# Mutating a minibinder against a MerR-type domain

The target was the HTH merR-type domain-containing protein from Thermoclostridium stercorarium.

Target sequence: MTVKSDFVPLSKAVEILGVSQSTLYRYEKAGLIKAYRTAGGHRRFSVDELSLFLEKMRNGDFSNCNAQKQLTGLRTQ

Starting binder sequence: PSVEEAGDRIDDIGYDLFDFVDALNPNVEFNFYMYEEDGRLRVYESVDYDKLSPEQRALARAKFDAARREAYAIIRAAQ

Predicted starting complex, target first:
């Protein structure tokens, strides 16, 4: 169970991921990142989920790490 | 509007721009969002025009120019 979670707007999410706004939106459309809605209908992103996505993307993008099966939760080993 | 509301409205503009750009070429990268520099609110705008034909570039420039004007009107109202 997650004990704490911060939510950020698009501009901060882009900064955290280090990708373009257009790429973030494509991730959202592909179901890779979830956009939560405020009462006003504006998108917010979970910092914890963005961090986890970055970890998964790095593991998947490196050929020597990516091509192989990495232990979940021990990728940094 | 508050600074947070201004940022949200500018983000809405950015999503409309995405729909436009994606329809032209889904491989084009762009940014359009508000940021703060030395207490001033500004818009960060970048577009990968190299992936667009000359005709598409003209359309995109017109669209982003209009968006920029709208975004700065929102910023003026928030200050």
């Amino acid at each position: 169970m997650t004990v704490k979670s911060d939510f950020v707007p698009l501009s901060k999410a882009v900064e955290i991921l280090g990708v373009s706004q257009s790429t973030l939106y494509r991730y959202e459309k592909a179901g890779l990142i979830k956009a939560y809605r405020t009462a006003g209908g504006h998108r917010r992103f979970s910092v914890d989920e963005l961090s986890l996505f970055l970890e998964k993307m790095r593991n998947g993008d490196f050929s020597n790490c990516n091509a192989q099966k990495q232990l979940t939760g021990l990728r940094t080993q | 509007p508050s600074v947070e509301e201004a940022g949200d409205r500018i983000d809405d503009i950015g999503y409309d721009l995405f729909d436009f750009v994606d329809a032209l070429n889904p491989n084009v990268e762009f940014n359009f969002y508000m940021y703060e520099e030395d207490g001033r609110l500004r818009v960060y705008e970048s577009v990968d025009y190299d992936k667009l034909s000359p005709e598409q570039r003209a359309l995109a420039r017109a669209k982003f120019d209009a968006a920029r004007r709208e975004a700065y009107a929102i910023i003026r109202a928030a200050q």

All structures and binding outcomes described here were predicted, and none was measured.

## The first helix and the loop

The first candidate, G7A+D19E+E29D, raised computed binding and became the parent sequence. In the binder's loop, the shorter D29 kept the salt bridge to target R26 and the hydrogen bond to S22, but gave up those to S20 and T23. Binder A7 and E19 made no steady contact, and no single mutation could be credited.

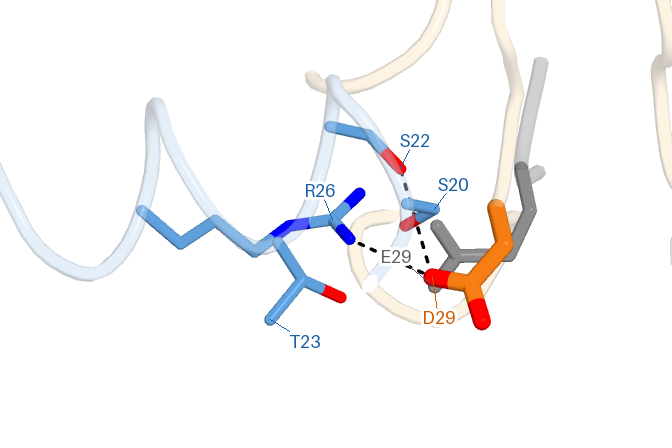
E29D beside target S20, S22, T23 and R26, with the old side chain gray, the new one orange and target residues blue. Only one of the repeated predictions is pictured each time, with dashes for its possible hydrogen bonds; the text goes by what most predictions agree on, which may be fewer bonds.

D8L brought a large predicted loss. On the binder's first helix, leucine still lay against target H42 but could not replace the aspartate's salt bridge to target R44, suggesting that the charge mattered here.

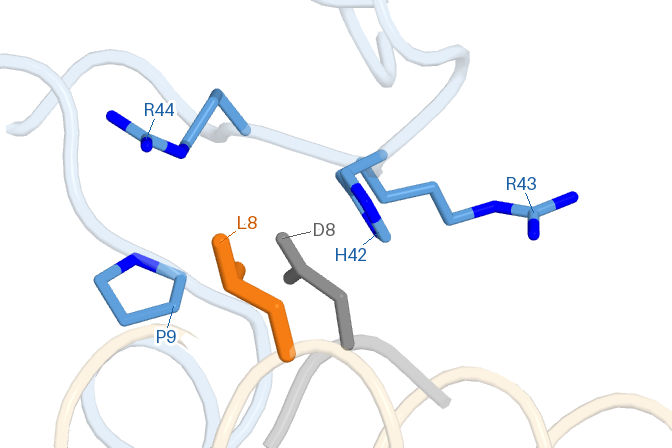
D8L with target P9, H42, R43 and R44.

With D8Y+F18Y+D29H, computed binding fell steeply. Binder Y8 moved against target G41, Y18 kept most of the phenylalanine's packing, and H29 hydrogen-bonded to target S20 and T23. The likelier cost was electrostatic: binder positions 4 and 8 lost their salt bridges to target R44, as did position 29 to target R26.

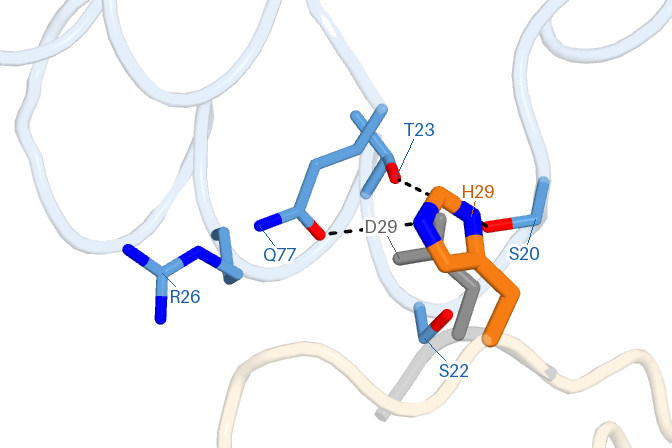
D29H with target S20, S22, T23, R26 and Q77.

Y15F+D29F+Y33D also sent computed binding far down. Binder F15 packed as the tyrosine had, but F29 merely rested on target S20, without the aspartate's polar bonds. On the binder's strand, D33 touched target S11 but no longer V14 or Q21. Either change could have contributed.

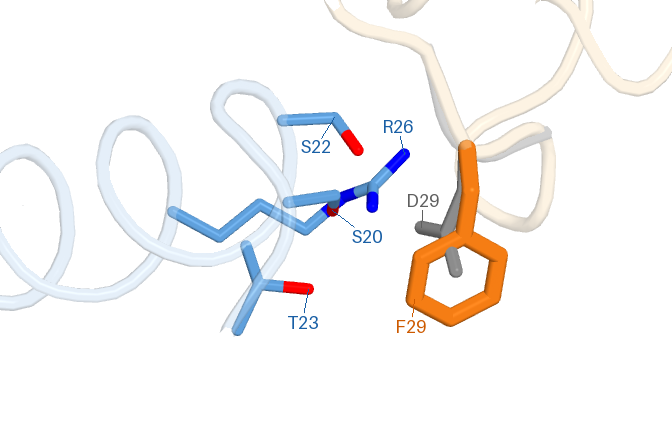
D29F near target S20, S22, T23 and R26.

## The strand beside target S20 and Q21

N31Y produced a large predicted loss. The asparagine had hydrogen-bonded to the backbone of target Q21, whereas tyrosine kept only the packing against target S20. Binder Y33 also came away from target V14 and Q21, so the bulkier ring may have disturbed the strand's fit.

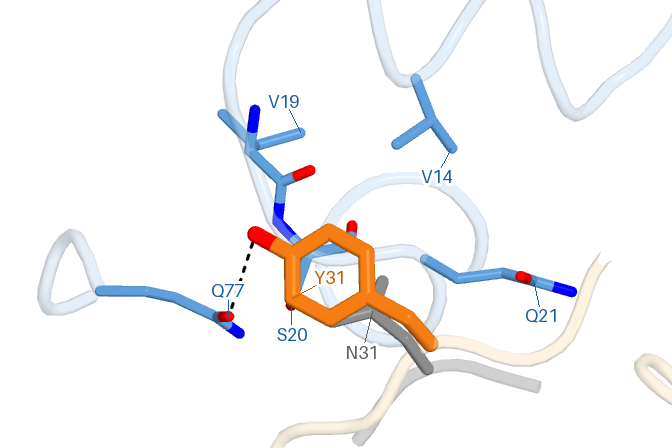
N31Y among target V14, V19, S20, Q21 and Q77.

For E4W+N25S+N31S, computed binding dropped sharply. Binder S31 preserved the bond to the target Q21 backbone but lost contact with S20, and W4 forfeited the salt bridge to target R44. Binder position 25 only grazed target R26 either way, making the other two mutations the likelier causes.

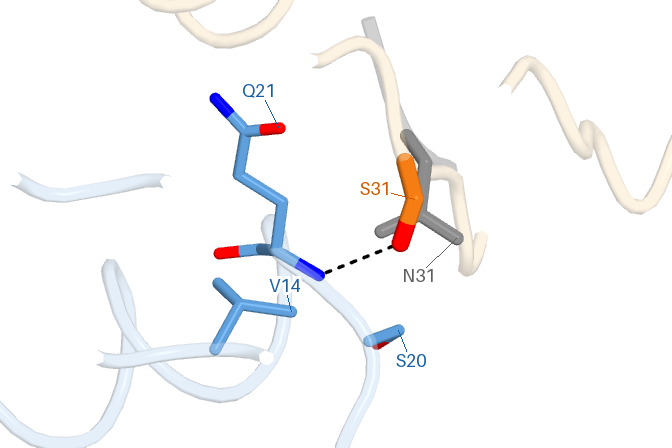
N31S with target V14, S20 and Q21.

N31A lowered computed binding. Alanine lost both the target S20 packing and the Q21 backbone bond, and the binder shifted. It cost less than tyrosine, as might be expected if this site suited a compact polar group and penalized bulk.

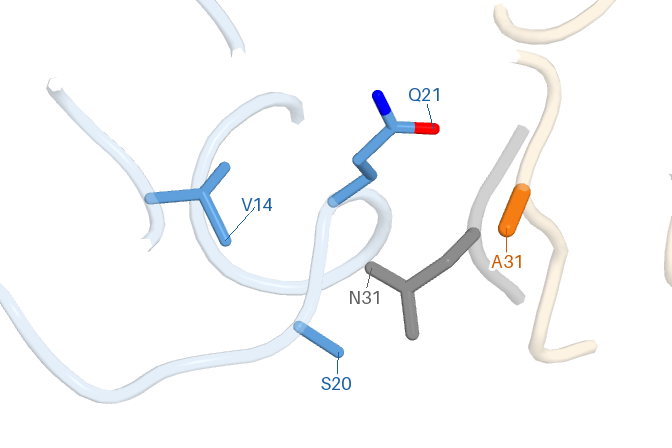
N31A beside target V14, S20 and Q21.

## Around the target's Y25 and R26 helix

Y15A left computed binding about where it was, and the parent sequence stayed. The binder's ring had packed against target Y25 and R43, while alanine offered only a backbone hydrogen bond to Y25. Despite its place in the interface, the ring appeared dispensable.

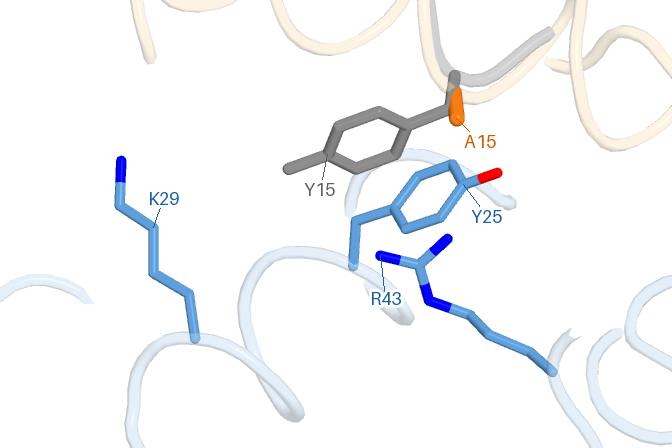
Y15A with target Y25, K29 and R43.

D11E+F18I+F30V likewise made little predicted difference and was not kept. Binder E11 still touched target L10, and I18 packed against target Q21, S22 and Y25, leaving R26 and K29. Binder V30 lost the ring's packing but kept its backbone bonds to target S22. New contacts between binder E19 and target Y25 may have compensated.

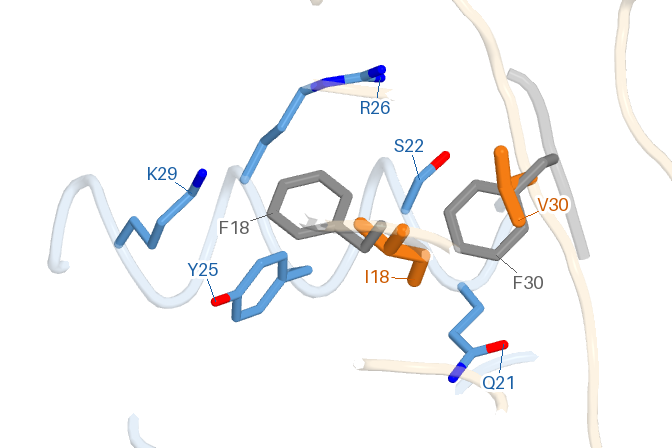
F18I+F30V with target Q21, S22, Y25, R26 and K29.

The candidate Y15Q+D29Y+F32M showed a large predicted loss. It could not be placed reliably on the target, so there were no new contacts to interpret. Removing the binder acid that paired with target R26 was one plausible cause.

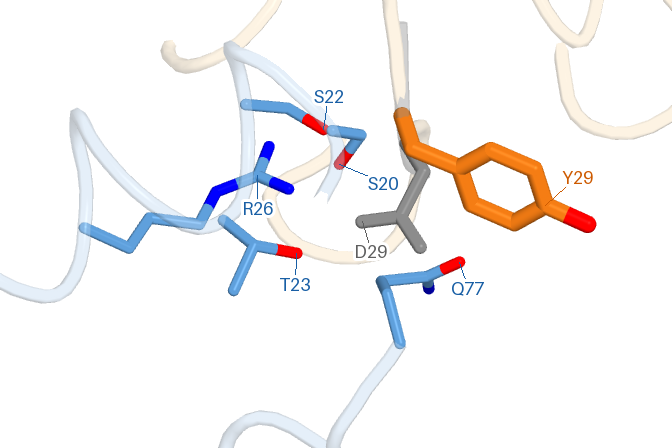
D29Y with target S20, S22, T23, R26 and Q77.

## Helix position 9 and the loop-to-strand junction

R9Q gave a predicted gain and joined the parent sequence. Neither side chain contacted the target steadily, and binder F30 lost its packing against target Q21, so the contacts did not explain the result. Shedding a positive charge may have helped opposite an arginine-rich surface.

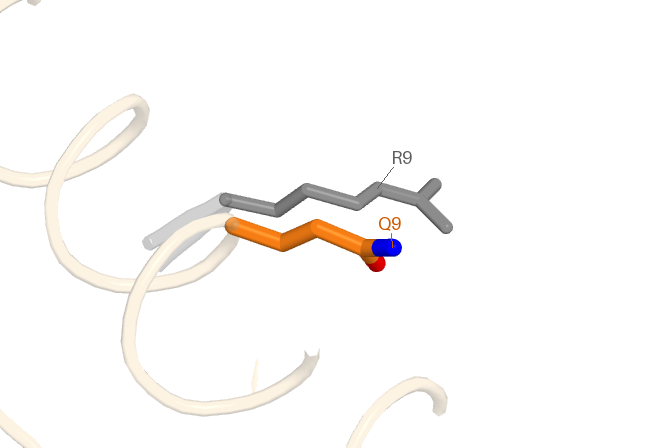
R9Q, with no target residue close enough to draw.

Computed binding went far down with D29A+F30P+F32N. Binder A29 lost the aspartate's contacts, P30 the backbone bonds to target S22, and N32 the backbone bond to target Q21, and the pose shifted. Proline lacks an amide hydrogen and probably suited this backbone pairing poorly, though its effect was not isolated.

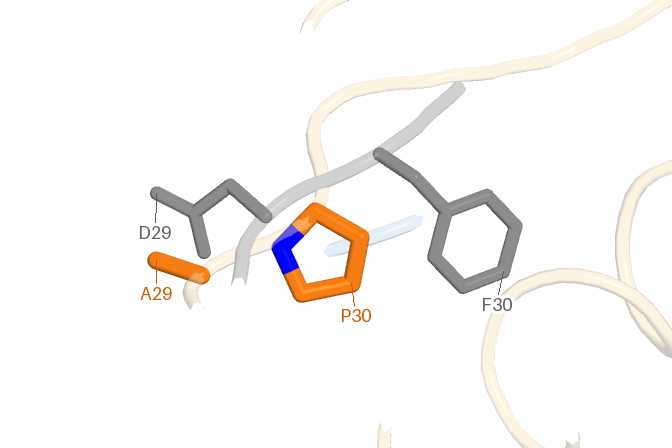
D29A+F30P, with the old binder laid onto the new pose and no target residue near enough to draw.

## Side chains flanking target Q21 and S22

F18R caused a large predicted loss. Phenylalanine had lain across target S22, Y25, R26 and K29. Arginine hydrogen-bonded to S22 and still touched Y25, but put a positive charge beside target R26, which lost its bonds to binder D22 and V28. Repulsion was the likely explanation.

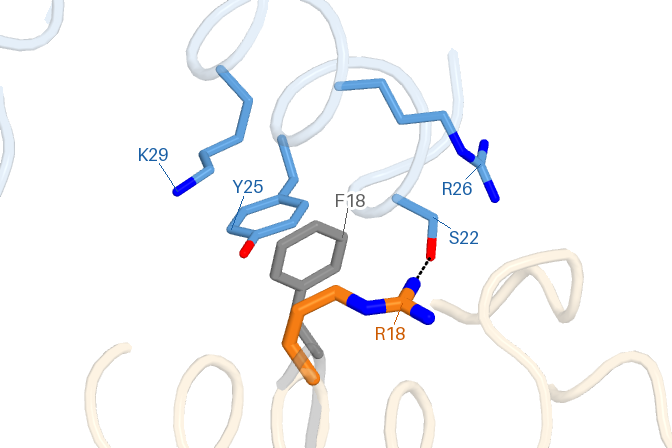
F18R among target S22, Y25, R26 and K29.

With F30M, computed binding went up, and the mutation was carried forward. Methionine retained the backbone bonds and packing at target S22, while binder Y33 gained contact with target L10. A flexible hydrophobic side chain perhaps let the strand settle more closely.

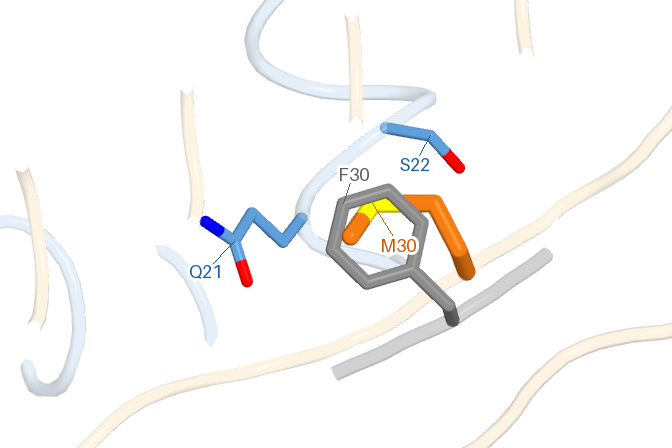
F30M beside target Q21 and S22.

M30Y drove computed binding sharply down. Tyrosine added packing against target Y25 and a backbone bond to Q21, while binder D22 lost its salt bridge to target R26. These contacts did not readily explain so large a drop; the rigid, hydroxyl-bearing ring may have been awkward to accommodate.

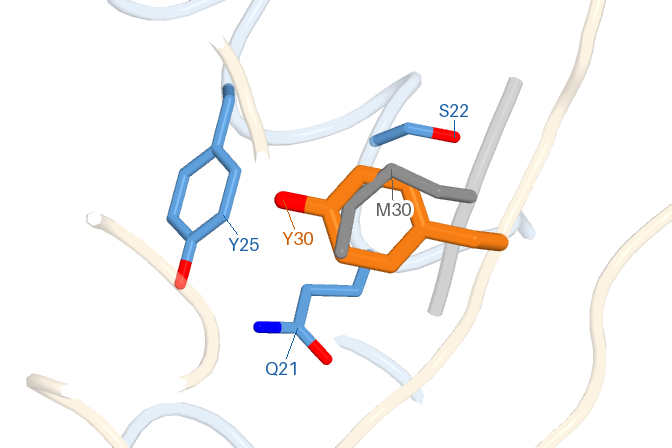
M30Y with target Q21, S22 and Y25.

A predicted loss followed Y33I. The binder's tyrosine had spanned target L10, S11, V14 and Q21, but isoleucine reached only Q21 and the pose shifted. The shorter, branched side chain seemed unable to cover this patch.

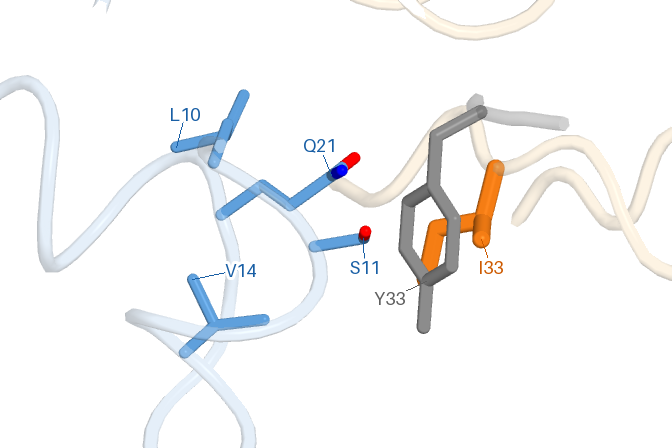
Y33I with target L10, S11, V14 and Q21.

F18L held computed binding roughly level and was not adopted. Leucine packed against target Q21 and Y25, giving up S22, R26 and K29, so an aliphatic group apparently sufficed. The salt bridge from binder D22 to target R26 disappeared here too, arguing against its loss alone explaining F18R or M30Y.

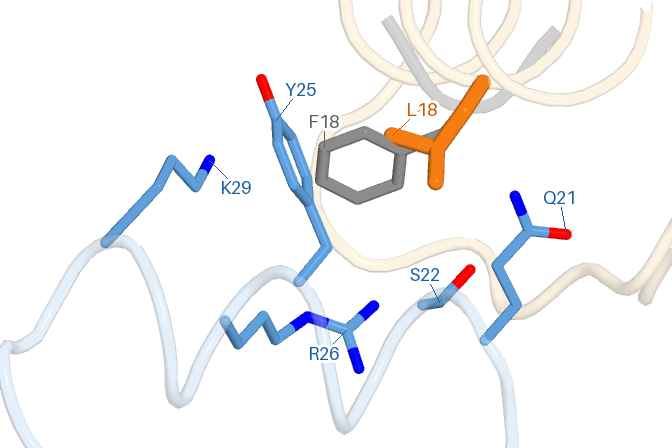
F18L among target Q21, S22, Y25, R26 and K29.

## Along the loop and strand

N25D+V28I+F32K resulted in a large predicted loss. The binder shifted, and its positions 28 and 32 lost their backbone hydrogen bonds to target R26 and Q21, respectively. Binder D25 made no steady contact. The original side chains may have helped hold the backbone in position.

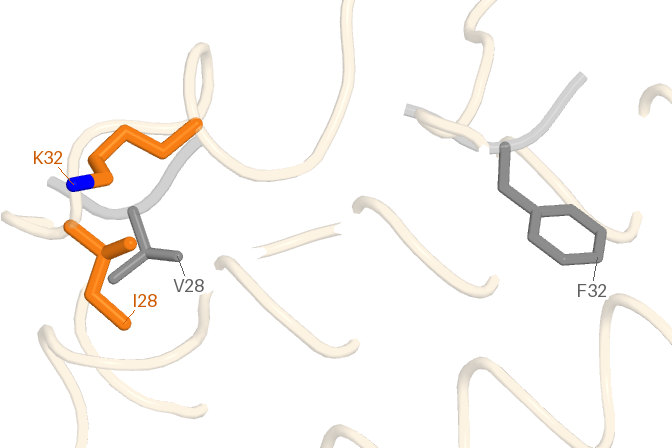
V28I+F32K, with the old binder overlaid on the new pose and no target residue within drawing range.

M34S reduced computed binding. Both side chains only brushed target S11, so direct contact offered little explanation. Elsewhere, binder D11 left target L10 and binder D29 traded packing against target S20 for a hydrogen bond to T23, hinting at an indirect effect.

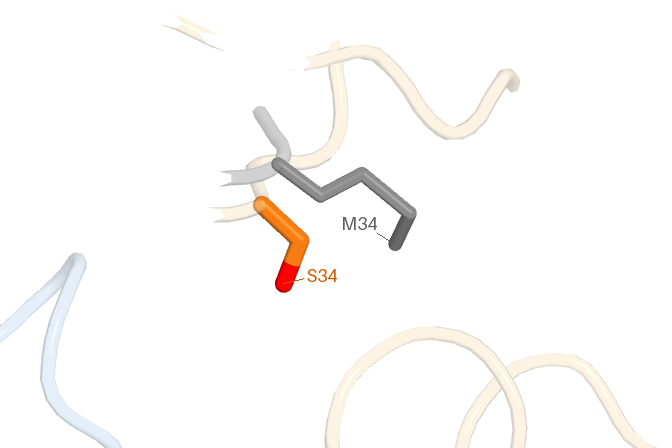
M34S, with no target residue near enough to show.

## What the target wants from a binder

The best design carried G7A+R9Q+D19E+E29D+F30M. Its computed binding was far above that of the start, and its interface was confidently predicted.

Final binder sequence: PSVEEAADQIDDIGYDLFEFVDALNPNVDMNFYMYEEDGRLRVYESVDYDKLSPEQRALARAKFDAARREAYAIIRAAQ

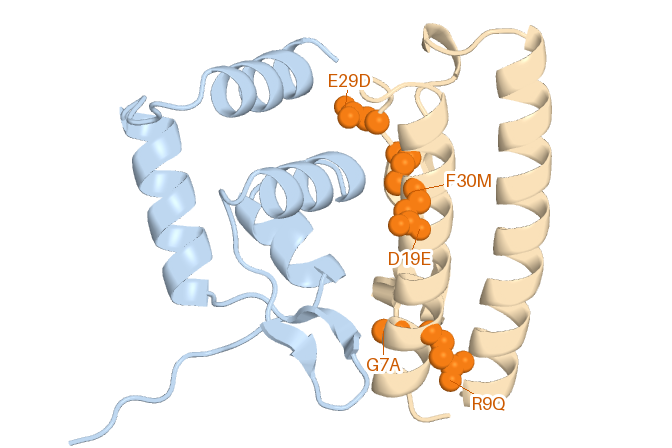
The final complex, with the target pale blue, the binder pale orange and side chains that differ from the start as orange spheres.

The predictions favored acidic binder residues facing the target's arginines: E4 and D8 at target R44, and D29 at target R26. The evidence was cleanest for D8, as the other two charges were removed only alongside further mutations. Binder position 18 suited a hydrophobic side chain, with leucine about as good as phenylalanine, while the ring at position 15 could be spared.

Along the binder's strand, the predictions favored intact backbone bonds to target Q21 and S22, a flexible methionine at 30, a compact hydrogen-bonding asparagine at 31, and a broad tyrosine at 33 over target L10, S11 and V14. Outside the main contacts, they preferred glutamine to arginine at binder position 9 and methionine to serine at 34. They disfavored losing the acid at 8, placing a positive charge beside target R26, putting tyrosine at binder position 30 or 31, and shrinking the side chain at 33.